# Shaping a minibinder for a plasmid stabilization protein

The target, a plasmid stabilization protein from the Patescibacteria group: MKIVFSQEAERVFLKLAAPIQKKVKKQFLLLDQDFFYPSLYTKKMSGIPNEWEIRIDRHYRASFRKEGDEITIDSLGPHDTGLGKK

The starting minibinder, 86 residues long: MSEGERVVEEVYEVLRRYGAIYNPFTNEFDYKDYLFLIDYDVDDDGFIAFLIIAIKRSSNDAEFMYIVFNEDDVPEVVEEAIKRVQ

Computed backbone of the complex, before any changes:
């Protein structure tokens, strides 16, 4: 499986503290091994075709698209921030 | 000596074949308008992943970022990445 970051997700990832960056990598490793591994809380997003969400930790989540063997990480961030902007 | 260090050396051979110039003080490769960084991450349970980043000097933004979990795939992914920015 190949994992690519979107431009938005790259920008966020590079600014995360190192422990959080490591957790992101670990959660996507688990996803690669078992798409529905329990600690991921993998769920399909409504309203966006082929969009999924997993939990990184108690506060951070990642959304991604899955097309064949490629996963594109679309967003990373705390649950409370939402993903909309003003 | 870690397996990550061995794979990084193989990656250096790929990048040098395309004419990328290694900077031992920054641990980066210079190729045209890009800087390539290849890093790996491990935790207490062992190896997690390789991170492959190309930063475009003109914008100072990451042009792309890949995560690879299988060390045997890393040289191929690196070659694909450098061809993408040729």
């Amino acid at each position: 499986m190949k994992i690519v970051f979107s431009q938005e997700a790259e920008r966020v990832f590079l600014k995360l503290a190192a422990p959080i960056q490591k957790k992101v990598k670990k959660q996507f490793l688990l996803l690669d091994q078992d798409f529905f591994y329990p600690s991921l809380y993998t769920k399909k997003m409504s309203g966006i075709p082929n969009e999924w969400e997993i939990r990184i930790d108690r506060h951070y989540r990642a959304s991604f698209r899955k097309e064949g063997d490629e996963i594109t990480i679309d967003s990373l961030g705390p649950h409370d921030t939402g993903l909309g902007k003003k | 000596m870690s397996e990550g260090e061995r794979v990084v050396e193989e990656v250096y051979e790929v990048l040098r074949r395309y004419g990328a110039i290694y900077n031992p003080f920054t641990n980066e490769f210079d190729y045209k308008d890009y800087l390539f960084l290849i890093d790996y991450d491990v935790d207490d349970d062992g190896f997690i992943a390789f991170l492959i980043i190309a930063i475009k000097r003109s914008s100072n933004d990451a042009e792309f970022m890949y995560i690879v979990f299988n060390e045997d795939d890393v040289p191929e992914v690196v070659e694909e990445a450098i061809k993408r920015v040729q």

The site combines the target's N-terminal strand, K2 to F5, with neighbouring helical surfaces. These offer hydrophobic residues (F13, L14, F28, L29), lysines (K22, K25, K26) and acidic residues (E10, D32).

All structures and outcomes here are computed predictions, plausible but never verified by measurement. Each candidate makes one or two swaps in the baseline, the best binder so far.

## The binder's strands and the helical face

Q: The starting design cannot be placed reliably on the target, so I67, in the binder's fourth strand, has no assignable contacts. What does I67->L do?

A: The candidate ranks higher and becomes the baseline. L67 forms a backbone-to-backbone hydrogen bond with target I3 and nestles against target I3 and K25. Leucine branches farther from the backbone than isoleucine, a shape that may fit better here.

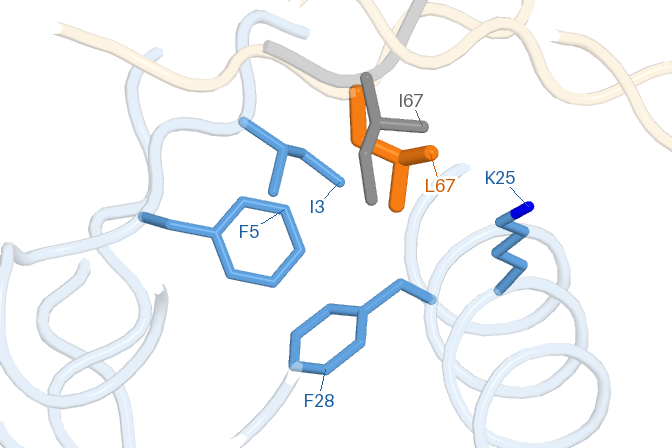
I67->L with the old side chain in gray, the new one in orange, and target I3, F5, K25 and F28 in blue. The close-ups each come from a single predicted structure, whose polar contacts are dashed; some don't hold up in repeat predictions, and the text doesn't count them.

Q: Binder A49, in the third strand, grazes target K25, while loop residue F69 lies against target I3, F28, L29 and D32. What comes of A49->T with F69->V?

A: The pair is predicted to strengthen binding, and both swaps are kept. T49 meets target K25 and L29, and V69 retains the old contacts except F28. Binder D41 gains a salt bridge to target K22, binder M65 reaches target L14, and binder A62 eases off target E10. The surfaces may fit more closely, but neither swap can be credited alone.

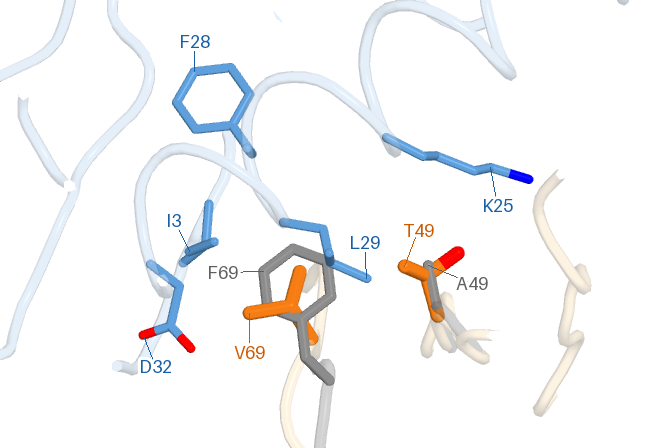
F69->V and A49->T with target I3, K25, F28, L29 and D32.

Q: In the binder's fourth strand, F64 brushes target E10. M65 pairs its backbone with target F5 and contacts target F5, E10, F13 and L14. How do F64->W and M65->N fare together?

A: They rank far lower, leaving no dependable binding arrangement. Losing methionine's hydrophobic reach is a plausible cause, though the bulkier tryptophan could contribute.

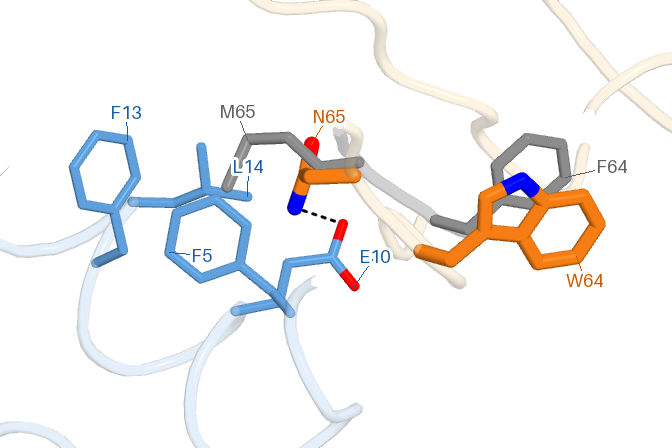
M65->N and F64->W with target F5, E10, F13 and L14.

Q: Binder L67 now sits among target I3, F5, K25 and F28. What about L67->N?

A: Predicted binding weakens sharply, and the binder's placement becomes uncertain. Asparagine is close to leucine in size, but its amide probably finds few hydrogen-bond partners in these oily surroundings.

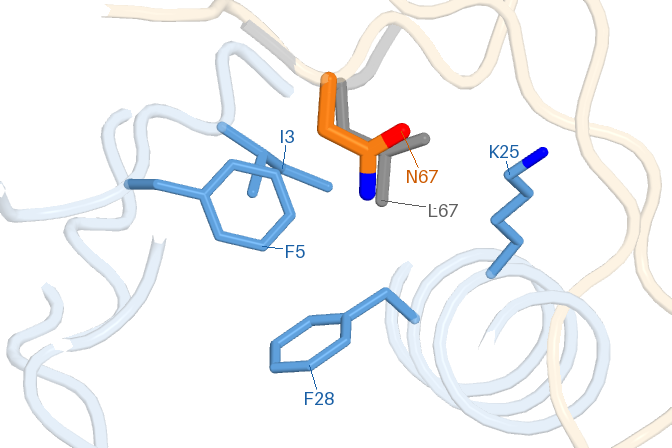
L67->N overlaid on the baseline's pose, with target I3, F5, K25 and F28.

## Around the target's lysines

Q: Binder D43, in the second strand, forms a salt bridge with target K26. What follows from D43->R?

A: This candidate is inferior by the score. R43 still touches target K26, but positive now faces positive, which likely explains the cost. Salt bridges from binder D41 to target K22 and binder D45 to target K26 also disappear, although binder E76 gains one with target K2.

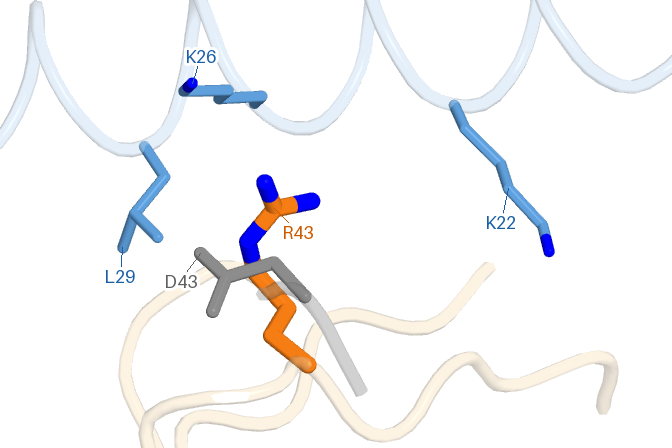
D43->R with target K22, K26 and L29.

Q: On the same strand, binder D41 makes salt bridges to target K22 and K25. How does D41->F compare?

A: It ranks lower. The ring rests against target K22, but both bridges are gone, and that contact apparently cannot replace a polar partner for the lysines.

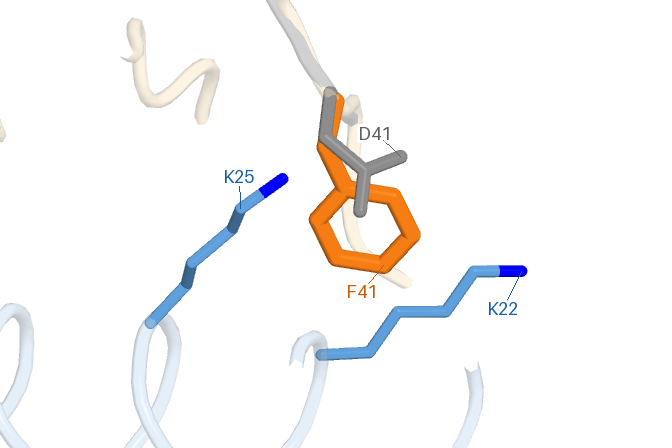
D41->F with target K22 and K25.

## The hydrophobic patch and its borders

Q: Binder M65 lies against target F5, E10, F13 and L14. What happens with M65->S alone?

A: The candidate ranks far lower. S65 keeps the backbone bond to target F5, and both it and binder F64 gain hydrogen bonds to target E10. However, its packing against target F5, F13 and L14 vanishes, binder L51 loses target K25, and binder L67 loses target F5. The new hydrogen bonds seem a poor trade for buried hydrophobic surface.

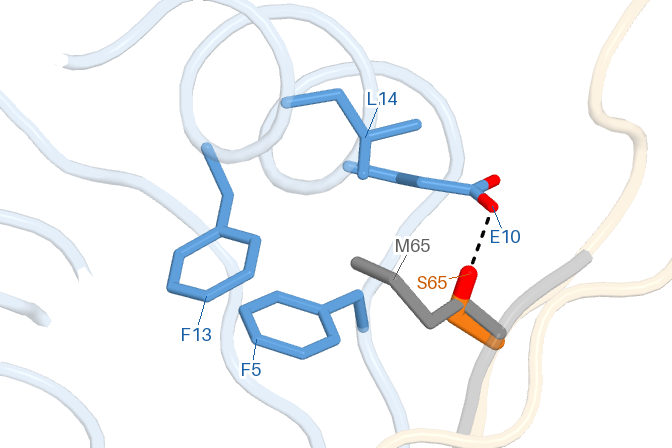
M65->S with target F5, E10, F13 and L14.

Q: Binder D41 bridges target K22 and K25, while M65 covers that same patch. Where does D41->A with M65->D land?

A: Far below the baseline, with no trustworthy model of the complex. Aspartate would bring a negative charge to a hydrophobic surface beside target E10, a likely penalty, although the two swaps' shares cannot be separated.

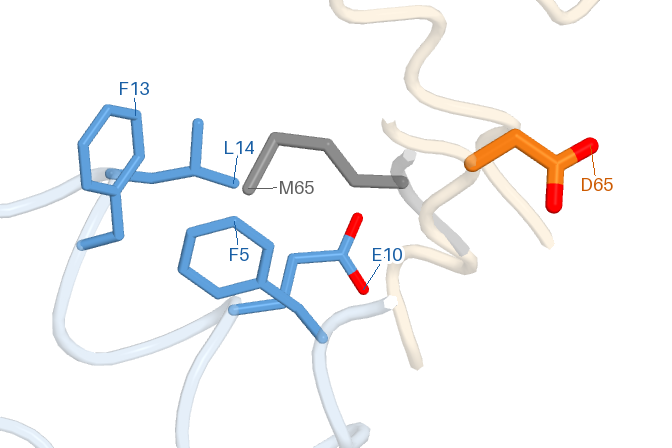
M65->D with target F5, E10, F13 and L14.

Q: Return to binder L67 and its target neighbours I3, F5, K25 and F28. What would you expect of L67->K?

A: It is greatly inferior by the score, and no clear placement emerges. Despite lysine's long hydrocarbon stem, its charged tip is probably costly to bury, especially near target K25.

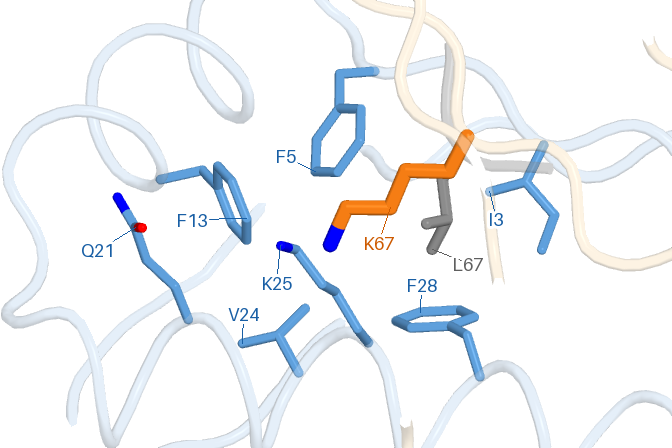
L67->K overlaid on the baseline's pose, with target I3, F5, F13, Q21, V24, K25 and F28.

Q: Binder L51, in the third strand, touches target F13 and K25. What is the effect of L51->W?

A: Binding is predicted to weaken greatly, and the model cannot settle on an arrangement. Tryptophan is hydrophobic too, so the likely trouble is bulk.

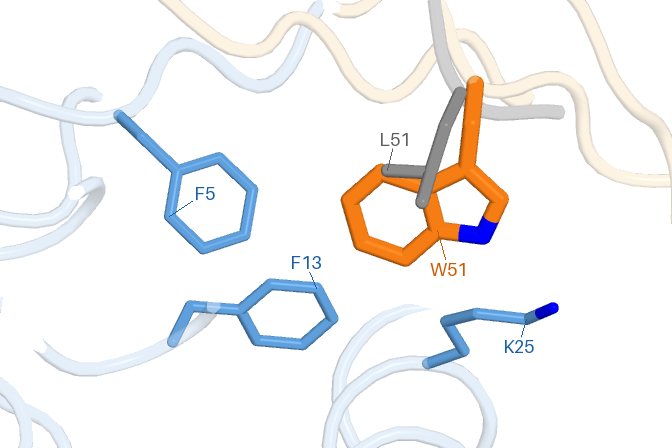
L51->W with target F5, F13 and K25.

Q: Consider binder D41 again, paired with target K22 and K25. What does D41->Q change?

A: The ranking stays about level, and the baseline keeps D41. Q41 hydrogen-bonds to target K25 in place of the salt bridges. Together with the phenylalanine result, this suggests that a polar partner matters more here than a full charge.

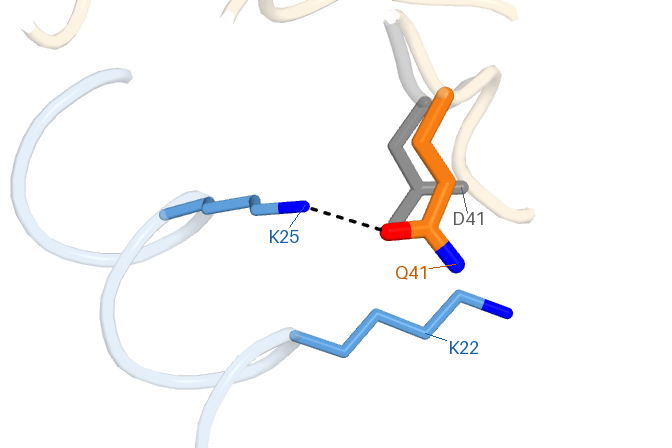
D41->Q with target K22 and K25.

Q: Binder I48, in the third strand, skims target L29, while M65 contacts target F5, E10, F13 and L14. How about I48->L with M65->H?

A: The pair ranks far lower, without a reliable placement. Histidine's rigid, polar ring may substitute poorly for flexible methionine, but an effect of L48 cannot be excluded.

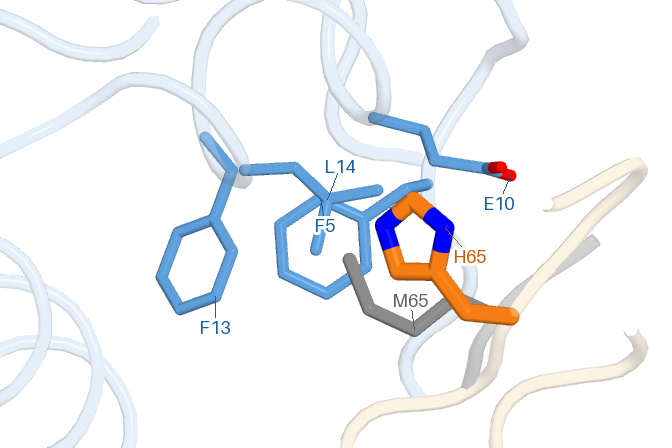
M65->H overlaid on the baseline's pose, with target F5, E10, F13 and L14.

Q: Binder A62, in the fourth strand, makes only glancing contact with target E10. What results from A62->N?

A: Predicted binding falls steeply, and the complex is no longer well defined. So faint a contact does not explain this; perhaps the larger side chain disturbs the binder's local shape.

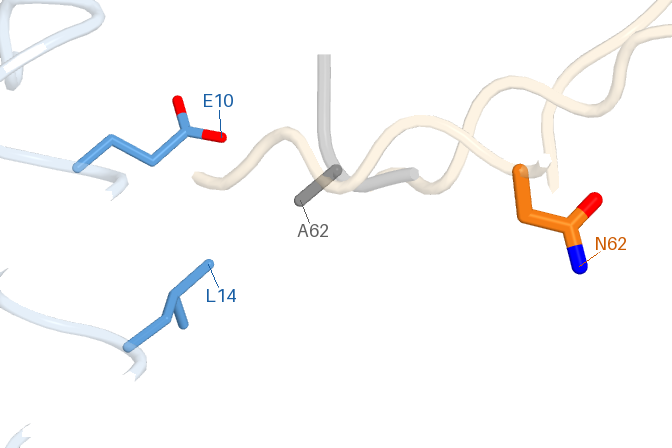
A62->N overlaid on the baseline's pose, with target E10 and L14.

## The rim of the interface

Q: Binder N70 lies in a loop and has no consistent contact with the target. What does N70->K do?

A: This candidate is superior by the score and becomes the baseline. K70 forms a salt bridge with target D32, probably extending the interface at a spot where charges can stay hydrated.

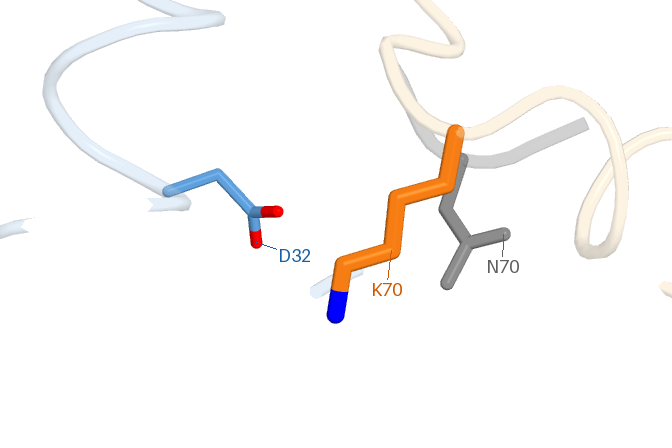
N70->K with target D32.

Q: Binder Y66, in the fourth strand, rests on target K2 and V4. How does Y66->I perform?

A: It is predicted to weaken binding. I66 keeps target K2 but loses V4. Binder L51, L67 and E80 also lose packing against target K25, F28 and K2, respectively. Tyrosine's broad ring may help seat the whole sheet.

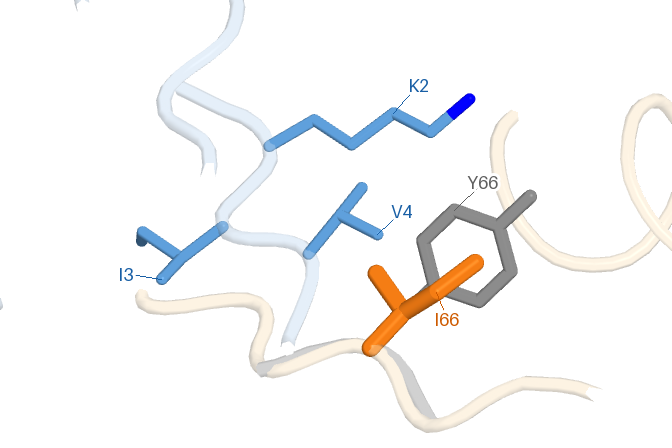
Y66->I with target K2, I3 and V4.

Q: Binder loop residue D45 shares a salt bridge with target K26. What about D45->Q?

A: The score hardly moves, so D45 stays. Q45 hydrogen-bonds to the same lysine, which apparently serves about as well.

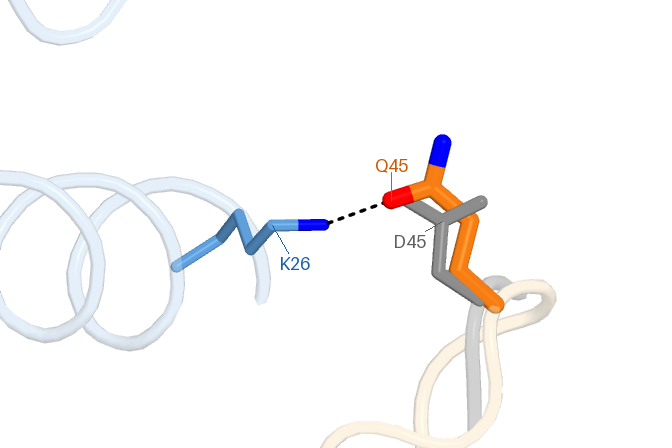
D45->Q with target K26.

Q: Binder E63, in the fourth strand, only just reaches target Q7 and E10. Where does E63->A rank?

A: Lower than the baseline. A63 has the same marginal contacts, and binder A62 now presses against target E10. These contacts offer no clear reason for the decline.

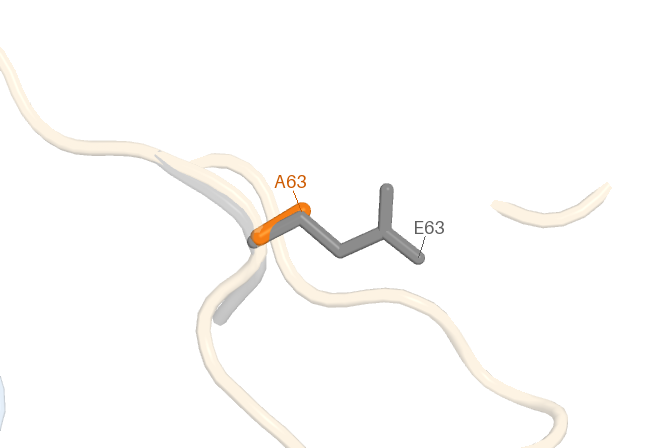
E63->A, with no target residue near enough to draw.

Q: Binder V77, in the second helix, has no lasting contact with the target. What comes of V77->I?

A: The swap is inferior by the score, even though I77 now touches target K2. The contacts leave this unexplained, though the extra bulk might disturb the helix's packing.

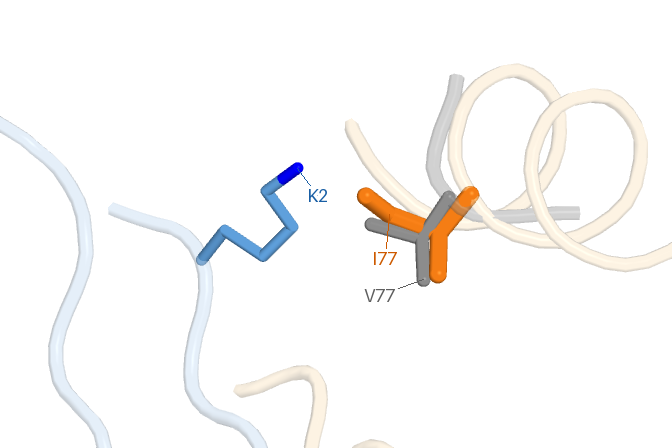
V77->I with target K2.

## The interface as a whole

The best design carries I67->L, A49->T, F69->V and N70->K. It ranks far above the start, and its interface is predicted with confidence.

Its sequence: MSEGERVVEEVYEVLRRYGAIYNPFTNEFDYKDYLFLIDYDVDDDGFITFLIIAIKRSSNDAEFMYLVVKEDDVPEVVEEAIKRVQ

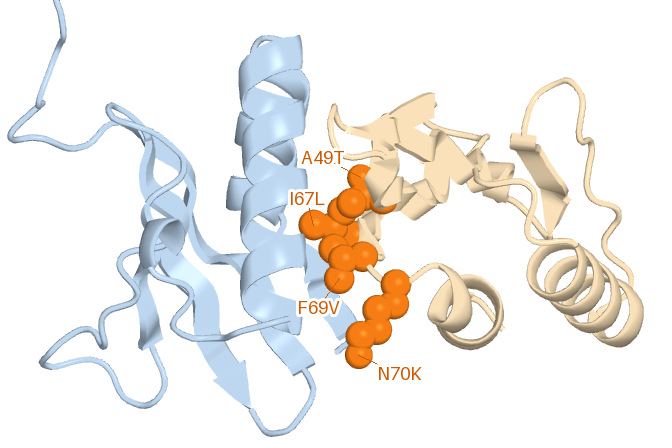
The whole final complex, with the target in pale blue, the binder in pale orange, and side chains that differ from the start as orange spheres.

The predictions favor a binder strand paired with the target's N-terminal strand, through backbone hydrogen bonds from binder M65 to target F5 and binder L67 to target I3. Both positions do best with hydrophobic side chains, flexible methionine at 65 and leucine at 67. Around them, binder L51 covers target F13 and K25, binder F47, T49 and V69 gather at target L29, and the binder's aromatic Y66 spans target K2 and V4.

At the rim, the predictions favor complementary polar groups. Binder D41, D43 and D45 face the target's helical lysines, binder K70 meets target D32, and binder E80 meets target K2. Glutamine serves about equally at either 41 or 45.

In the binder, the predictions disfavor polar or charged residues at 65 and 67, tryptophan's bulk at 51, phenylalanine at 41 and a positive charge at 43. They also favor keeping A62, E63 and V77, where swaps rank lower even though those residues have little contact with the target.